The binding site on the host cell division inhibitor Icd-like protein of Enterobacterales poses a mixed chemical problem. Its strands display leucine, valine and alanine among arginines, so a binder must cover nonpolar surface while accommodating positive charges and polar backbone groups.

The target sequence is: MSDHTTPLTGRNSLTPNKFTWRFLAVSRSDRNAKPCRMSVEAPTECEARQVLAPHFILSLAARLPVQEATHA

The starting antibody Fv is: VH: EVQLLESGGGLVQPGGSLRLSCAASGFSLSTSDMSWVRQAPGKGLEWVSAIFVELGLTYYADSVKGRFTISRDNSKNTLYLQMNSLRAEDTAVYYCVKISADGSEYYGFAYDSWGRGTTVTVSS VL: QSVLTQPPSVSEAPGQRVTIACSGSSSNFGGYDVSWYQQLPGKAPTLLIYYNNYRPSGVSDRFSGSKSGTSASLAISGLQSEDEADYYCAAEGDDPVDIVFGGGTKVTVL

Predicted starting complex, target first:
């Protein structure tokens, strides 16, 4: 529930090697902020990091399958 | 292939200090997040401290905050736990743990490799 | 500060299935990933399950994990004498850099 998933624009279903990338994230603007857990769906770690890195310092925490939302 | 070997435990009086070492092989500490976990005699597992490399941050359980310091020496590939102002309740086996299961196609946040532990006894 | 609750012990006959429950006290438990650890007598813990139900390479498929709501479960099918151990669940605390361990469950093979 507290996890965030941010799909990349234009990745409609034709990317066979994508993952859910999970990060521990700390705000760049507040060195005392508690870390939070954030997720991004992307083919590569680099692409996943580009989504969040402008605002956060990131530590890679997981590389997971893309979850199928309708199937469970 | 990943191996973690703790040392530096022993018997110490209350108020004393010890430094635990964890020699790592099969991977580089410079890119790996690490943790210390302890287990008091006959008790369960208790998280003590962690170091997160990319964050550049260290974290501590409330019970040890201000007394224990986690650090590492990348040139020796060794993790440390400096323990000051030791108390009887710090008596435990201390495990060095690597966070996350590197090398798997999928991996999650987990304590995937554990050392064999080093025993700290705080007693008069 | 989450608390993870496990039964102190469970037991079953060889060949049977045993389940170990792990319950969270935090309303956010359903959003956190659960891992499970086996600790054989006199040994260090080893990872059995991560991300709720994934097994690391080398862990028998007799071990399976699941999570639903504020509860997680480890199942051991085909129970064998070498499965006698303490089993710990763990999850991230309210601060995701913290890990909280359950109190442990001793499995006895009858």
């Amino acid at each position: 529930m507290s996890d965030h998933t941010t799909p990349l624009t234009g990745r409609n279903s034709l990317t066979p090697n994508k993952f859910t990338w999970r990060f521990l994230a700390v705000s760049r603007s507040d060195r005392n902020a508690k870390p939070c857990r954030m997720s991004v769906e992307a083919p590569t770690e680099c692409e996943a990091r580009q989504v969040l890195a402008p605002h956060f310092i990131l530590s890679l925490a997981a590389r997971l399958p893309v979850q199928e939302a309708t199937h469970a | 292939e990943v191996q973690l070997l703790e040392s530096g435990g022993g018997l110490v009086q209350p108020g004393g200090s010890l430094r635990l070492s964890c020699a790592a092989s099969g991977f580089s500490l410079s890119t790996s997040d690490m943790s210390w976990v302890r287990q008091a005699p006959g008790k369960g597992l208790e998280w003590v401290s962690a170091i997160f490399v990319e964050l550049g941050l260290t974290y501590y359980a409330d019970s040890v905050k201000g007394r224990f310091t986690i650090s590492r020496d990348n040139s020796k590939n060794t993790l440390y736990l400096q323990m000051n102002s030791l108390r009887a309740e710090d008596t435990a086996v201390y495990y060095c743990v690597k966070i996350s299961a590197d090398g798997s196609e999928y991996y999650g946040f987990a304590y995937d490799s554990w050392g064999r532990g080093t025993t700290v006894t705080v007693s008069s | 500060q989450s608390v993870l609750t496990q039964p102190p012990s469970v037991s079953e006959a060889p060949g049977q299935r045993v389940t170990i429950a792990c319950s969270g006290s935090s309303s956010n438990f359903g959003g956190y990933d659960v891992s499970w650890y086996q600790q054989l007598p006199g040994k260090a813990p080893t990872l059995l399950i991560y991300y709720n139900n994934y097994r690391p390479s080398g862990v028998s498929d007799r071990f399976s994990g699941s999570k639903s709501g504020t509860s997680a479960s480890l199942a051991i099918s085909g129970l064998q004498s070498e499965d006698e151990a303490d089993y710990y669940c763990a999850a991230e605390g309210d601060d995701p850099v913290d890990i909280v361990f359950g109190g442990g469950t001793k499995v006895t093979v009858l």

All structures and outcomes here are computed predictions, and none has been checked by experiment. Numbering is sequential along each chain. Antibody residues are marked heavy or light, and unmarked residues belong to the target. Each variant is made from, and compared with, the best design so far, called the reference, and its swaps are kept only if it ranks better.

## Variant 1: CDR-H3 and CDR-L3

Heavy Y107F with light D95S ranks far worse than the starting design. In the reference, heavy Y107 lies against A62 and R63 and pairs its backbone with R63, while light D95 only grazes K34 and P35. The swaps remove a hydroxyl and a charge, but the variant cannot be placed reliably, leaving the cause open.

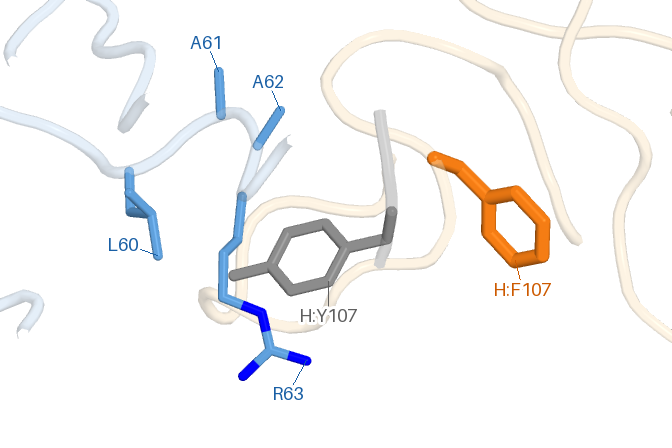
Heavy Y107F is shown with the old side chain gray, the new one orange and target residues L60 to R63 blue. These views use one predicted model apiece and draw its polar contacts as dashes; a bond that most other predictions lack is treated as absent in the text.

## Variant 2: Two aromatic rings

Combining heavy Y59N and heavy F109L is predicted to weaken binding greatly. Heavy Y59 rests on P35, and heavy F109 forms a backbone hydrogen bond with A61. No dependable complex emerges. Asparagine probably covers proline less well than a ring does, although either swap could be responsible.

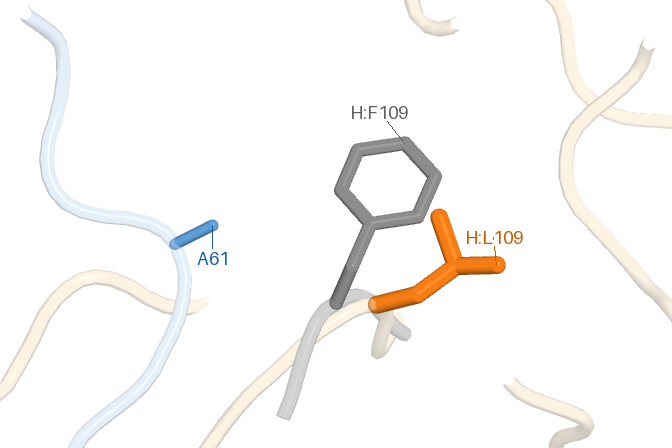
Heavy F109L appears beside target A61.

## Variant 3: Within CDR-L3

Light E92Q with light V97L ranks much worse. Light E92 forms a salt bridge with R37, which neutral glutamine cannot preserve, and light V97 contacts P35, where leucine adds bulk. Either change might matter, but the new binding geometry is uncertain.

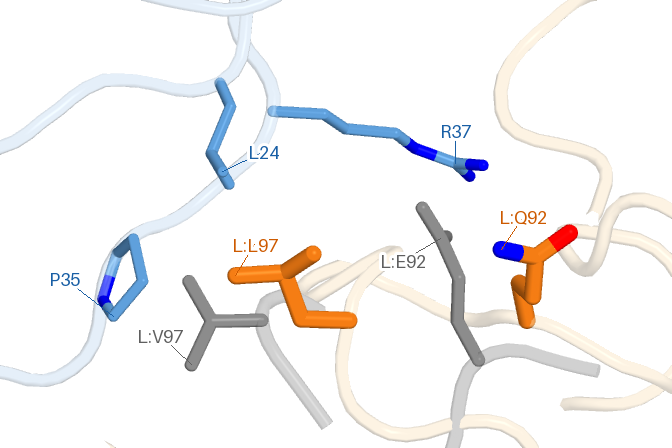
Light V97L and light E92Q are drawn with target L24, P35 and R37.

## Variant 4: An acid and a proline

Predicted binding falls sharply with heavy E54I and light P96G. Heavy E54 pairs with the charge of R49 and touches S59, while light P96 sits against L24, P35 and C36. Isoleucine removes the charge, and glycine gives up both contact surface and rigidity. Both are plausible costs, though no reliable structure confirms them.

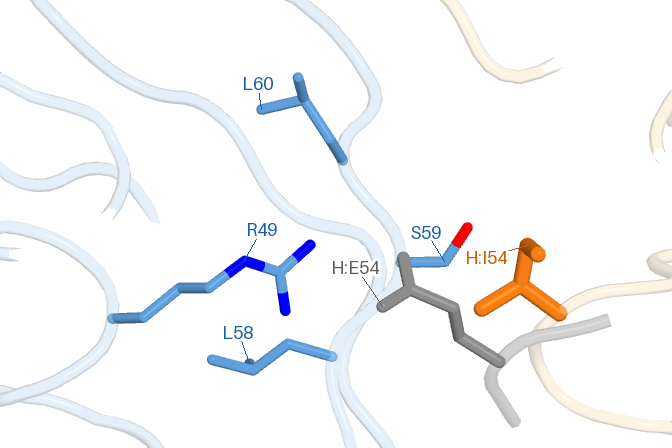
Heavy E54I is shown near target R49 and S59.

## Variant 5: Around target L24

Heavy F52M and light P96A together rank far worse. Both original rings contact L24, and the proline also reaches P35 and C36. The variant's placement is unresolved. Since both replacements are nonpolar, the result suggests that shape matters here as well as hydrophobicity.

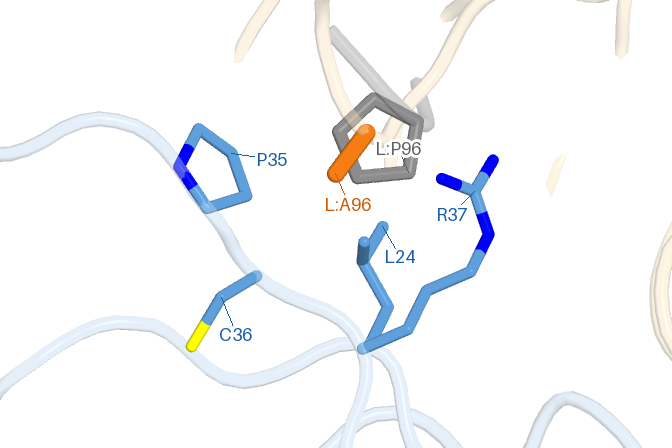
Light P96A appears with target L24, P35, C36 and R37.

## Variant 6: Across the heavy loops

The variant carrying heavy D33Q, heavy Y59L and heavy G108F ranks worse. Glutamine loses the hydrogen bond from heavy D33 to S59, and leucine loses the tyrosine's contact with P35. Despite its size, heavy F108 only skims A61 and A62, as glycine does. Heavy Y106 also leaves F19, and new contacts from heavy E54 to S59 and heavy L55 to L24 apparently fail to compensate.

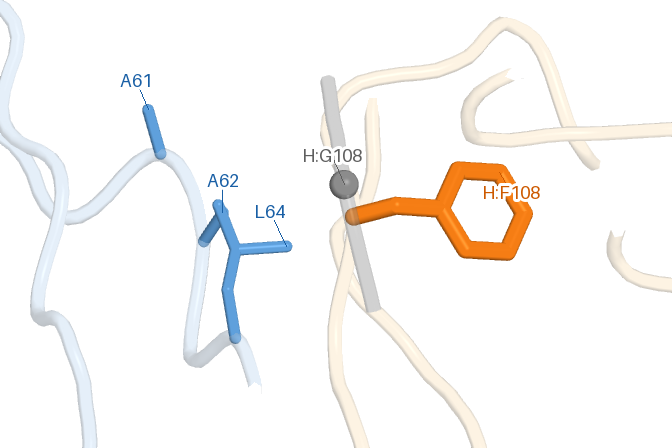
Heavy G108F is drawn beside target A61, A62 and L64.

## Variant 7: Phenylalanine at heavy 55

Heavy L55F with heavy E105T is predicted to weaken binding severely. Heavy L55 nestles among V26, I57, L58 and S59, where a larger, flat ring may fit poorly. Heavy E105 bonds to R63 through its backbone, which threonine could in principle also do. Without a trustworthy model, the effects remain unassigned.

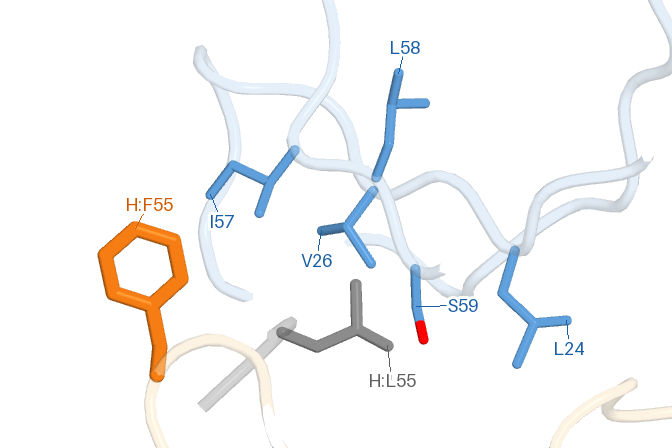
Heavy L55F is overlaid on the reference pose near target V26 and I57 to S59.

## Variant 8: Histidine at heavy 55

Pairing heavy L55H with heavy E105Y ranks far worse and gives no settled complex. Histidine brings a polar ring to the largely aliphatic patch around V26, I57 and L58. A preference for leucine would fit both swaps at heavy 55, but each comes with a change at heavy 105.

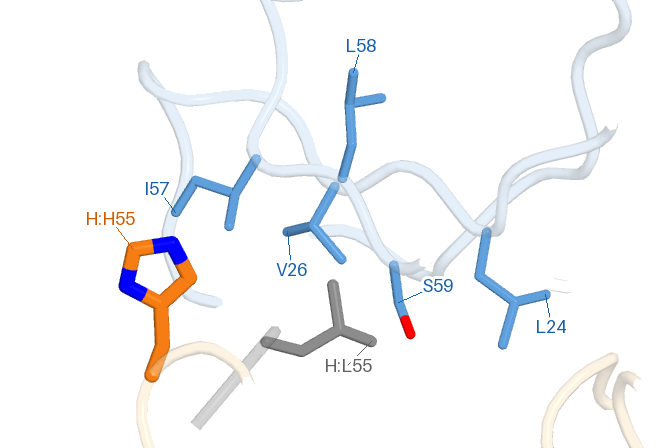
Heavy L55H is overlaid on the reference pose near target V26 and I57 to S59.

## Variant 9: CDR-L1 and CDR-L3

A large loss of predicted binding follows light D33W and light P96M. Tryptophan cannot reproduce the salt bridge from light D33 to R22, and methionine replaces the compact ring against L24, P35 and C36 with a flexible chain. Either could disrupt the fit, although the new contacts cannot be established.

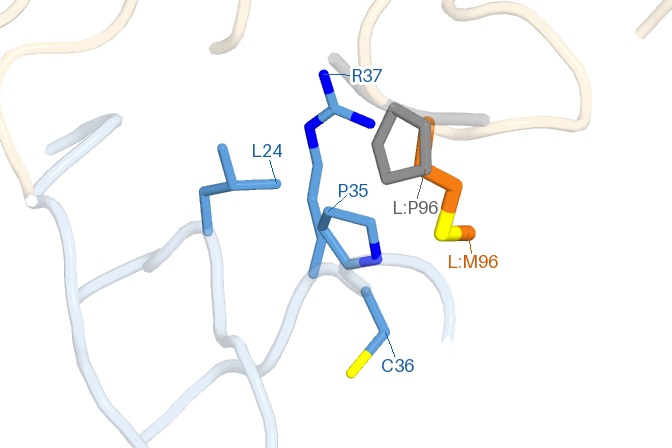
Light P96M is shown with target L24, P35, C36 and R37.

## Variant 10: CDR-H3 and CDR-L1

Heavy E105P with light G31D ranks better and becomes the reference. Proline retains the backbone hydrogen bond to R63 and adds contact with F19, a suitable aromatic partner for its ring. It may also steady the loop. Light D31 loses the glycine's backbone bond to R37 and makes no lasting contact, while light D95 gains a salt bridge with K34. The gain belongs to the pair of swaps.

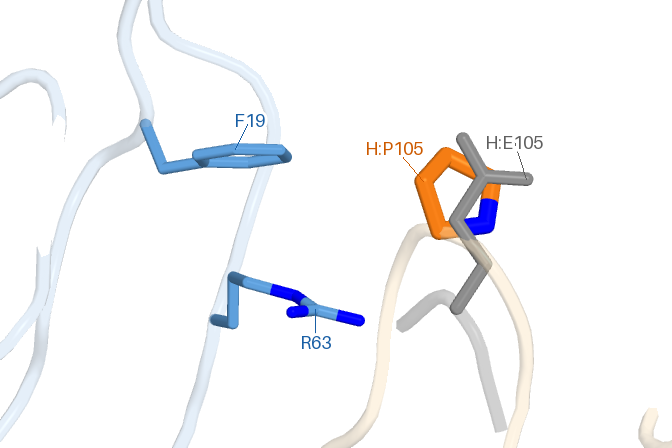
Heavy E105P appears with target F19 and R63.

## Variant 11: Heavy 54 and 105

Heavy E54I with the reversion heavy P105E ranks far worse. In the reference, heavy E54 binds both R49 and the backbone of L60, and an isoleucine side chain can make neither polar interaction. The reversion also removes the ring against F19. The structure is uncertain, but two poor variants sharing heavy E54I cast suspicion on that swap.

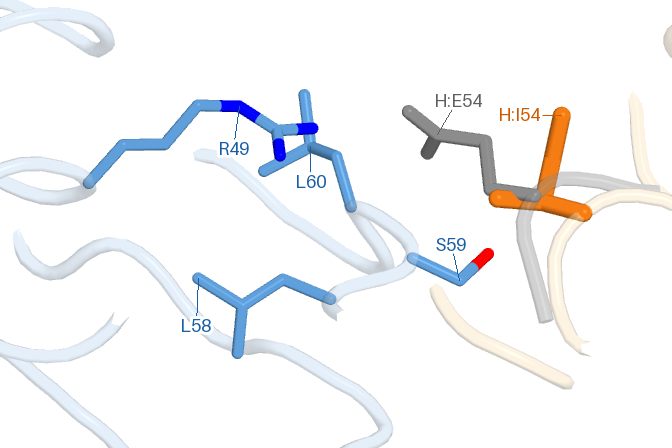
Heavy E54I is drawn with target R49 and L58 to L60.

## Variant 12: Small polar side chains

Together, heavy D33N, heavy Y59S and light E92D are predicted to weaken binding. Asparagine turns a marginal contact with S59 into a hydrogen bond, and the shorter acid still pairs with R37, but serine no longer reaches P35. The links from heavy E54 to L60, light D95 to K34 and light P96 to L24 also disappear. These losses seem to outweigh the gains, which include a bond from light Y51 to R22.

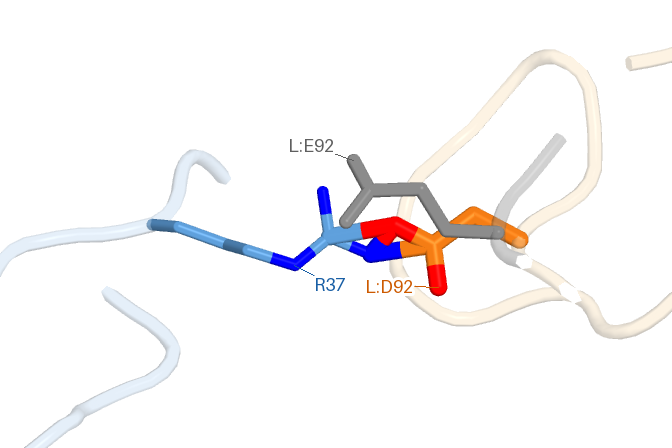
Light E92D is shown beside target R37.

## Variant 13: A ring and a charge

Heavy Y107I with light D33Q ranks much worse. The reference tyrosine spans L60, A62 and R63, a surface that branched isoleucine may cover poorly, and glutamine removes the charge facing R22. No reliable arrangement is found, and the two possible costs cannot be separated.

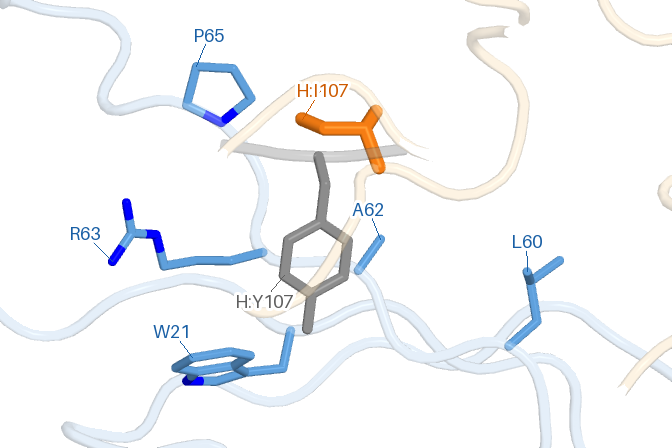
Heavy Y107I appears near target L60, A62 and R63.

## Variant 14: Side-chain size

Heavy E54D and heavy Y106W are predicted to weaken binding greatly. Aspartate keeps the charge but may fall short of R49, while tryptophan may be too large for the tyrosine's place among F19, R63, L64 and P65. These explanations are tentative because the complex is poorly defined.

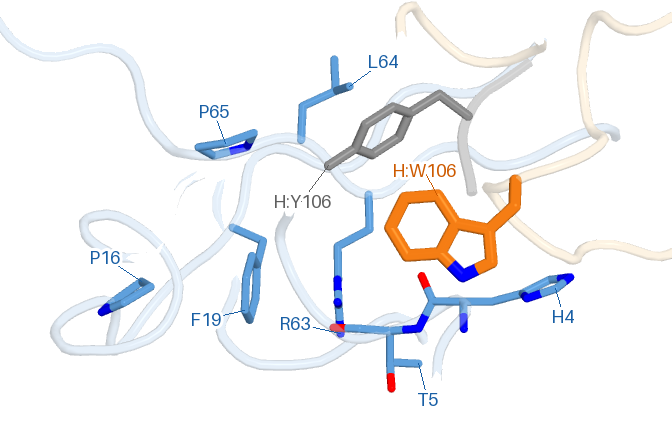
Heavy Y106W is drawn with target P16, F19 and R63 to P65.

## Variant 15: Isoleucine and tryptophan

With heavy L57I and heavy G108W, the design ranks worse. Both positions gain contact from a marginal start: isoleucine meets V26, and tryptophan meets L24 and A61, bonding to the latter's backbone. However, heavy P105 loses its bond to R63, and heavy Y106 trades F19 and L64 for A62 and the R63 backbone. The bulky residue may therefore gain its contacts by displacing the loop.

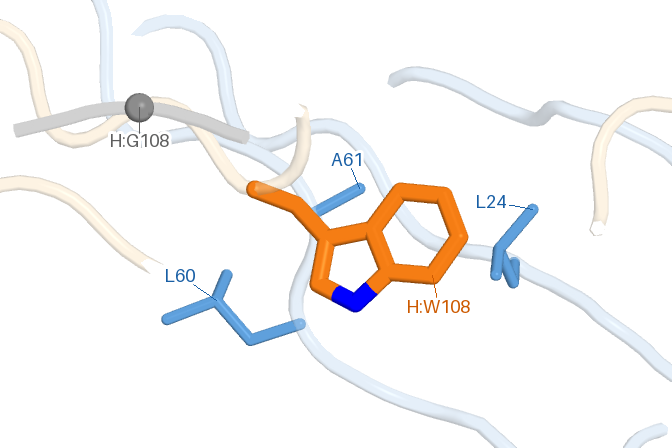
Heavy G108W is shown near target L24, L60 and A61, with the old binder laid onto the new pose.

## Variant 16: Within CDR-H3

Heavy D102S, heavy Y107F and heavy G108D are predicted to strengthen binding, and all enter the reference. Heavy 102 has no stable target contact before or after. Phenylalanine keeps the tyrosine's contacts and adds A61, while heavy D108 reaches L64. Heavy G103 gains a backbone bond to R63, and light Y51 replaces light Y54 against P65.

Heavy Y107F also occurs in variant 1, so that loss probably reflects light D95S or the different background.

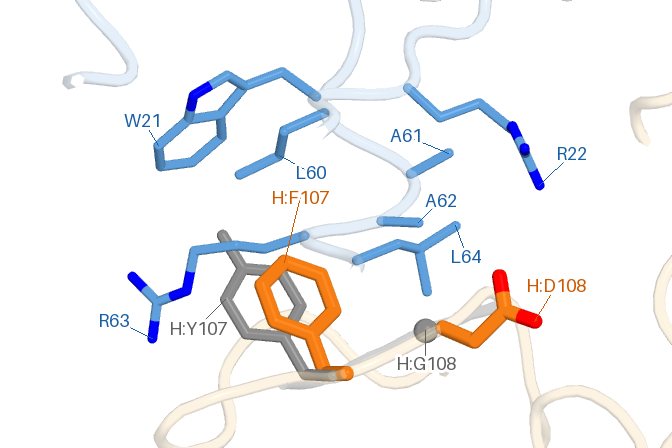
Heavy Y107F and heavy G108D appear with target R22 and L60 to L64.

## Variant 17: Serine and valine

Heavy L57S with heavy D108V ranks better and is carried forward. Serine gives up only a faint contact with V26. Valine lies against A62 instead of L64, and heavy F109 settles onto L60 and A61. Hydrogen bonds from heavy D33, heavy E54 and heavy G103 are lost, suggesting that closer nonpolar packing along this strand can outweigh some polar contacts.

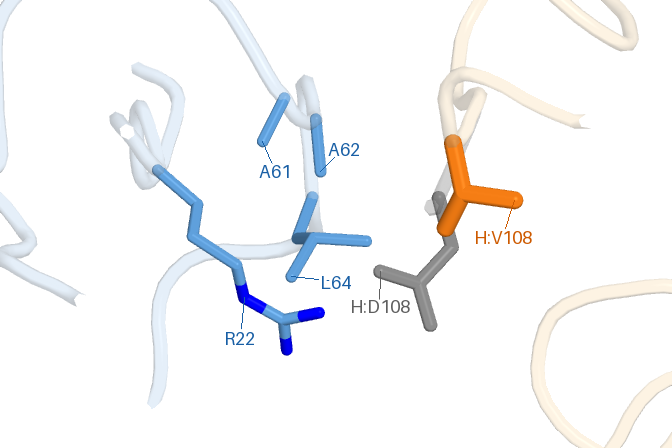
Heavy D108V is drawn with target R22, A61, A62 and L64.

## Variant 18: Adjacent aromatics

Predicted binding weakens with heavy Y106F and heavy F107Q. Heavy F106 preserves the contacts with P16, F19, L64 and P65. Glutamine keeps the backbone bond and contact with R63 but leaves L60 and A62, making it the likelier cause, although neither swap is tested alone.

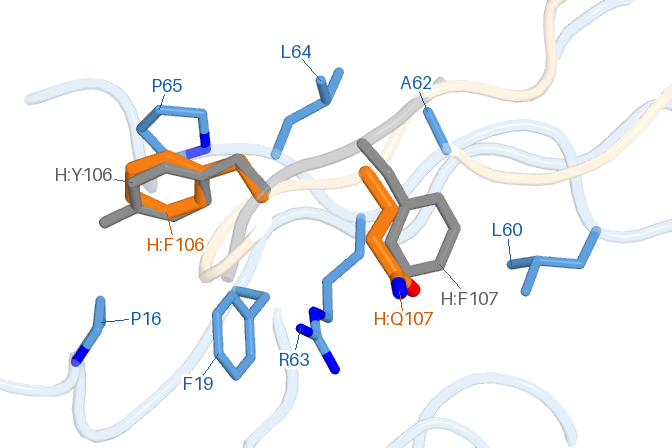
Heavy Y106F and heavy F107Q are shown with target F19, L60 and A62 to P65.

## What the target favors

The best design is variant 17, which ranks far better than the start and has a confidently predicted interface. It carries light G31D and the heavy swaps L57S, D102S, E105P, Y107F and G108V.

Its sequence is: VH: EVQLLESGGGLVQPGGSLRLSCAASGFSLSTSDMSWVRQAPGKGLEWVSAIFVELGSTYYADSVKGRFTISRDNSKNTLYLQMNSLRAEDTAVYYCVKISASGSPYFVFAYDSWGRGTTVTVSS VL: QSVLTQPPSVSEAPGQRVTIACSGSSSNFGDYDVSWYQQLPGKAPTLLIYYNNYRPSGVSDRFSGSKSGTSASLAISGLQSEDEADYYCAAEGDDPVDIVFGGGTKVTVL

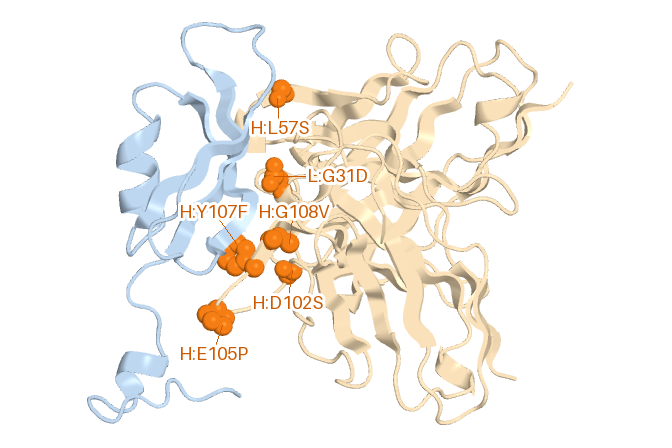
The final complex shows the target in pale blue and the binder in pale orange, with side chains that differ from the start as orange spheres.

The predictions favor a CDR-H3 that pairs its backbone with A61 and R63 while covering the neighboring nonpolar surface. The preferred combination has proline at heavy 105, aromatic rings at heavy 106, 107 and 109, and a modest side chain such as valine at heavy 108. Elsewhere, they favor keeping heavy F52 and aliphatic heavy L55 around L24, with heavy Y59, light P96 and light V97 around P35. Acids at heavy 54, light 33 and light 92 complement R49, R22 and R37, respectively.

The models argue against neutralizing those acids, placing rings at heavy 55 or 108, removing the ring at heavy 59 or 107, and replacing light P96. Because every variant combines swaps, these preferences remain inferences. Together they suggest that an added contact helps most when the surrounding packing and the salt bridges to the arginines stay in place.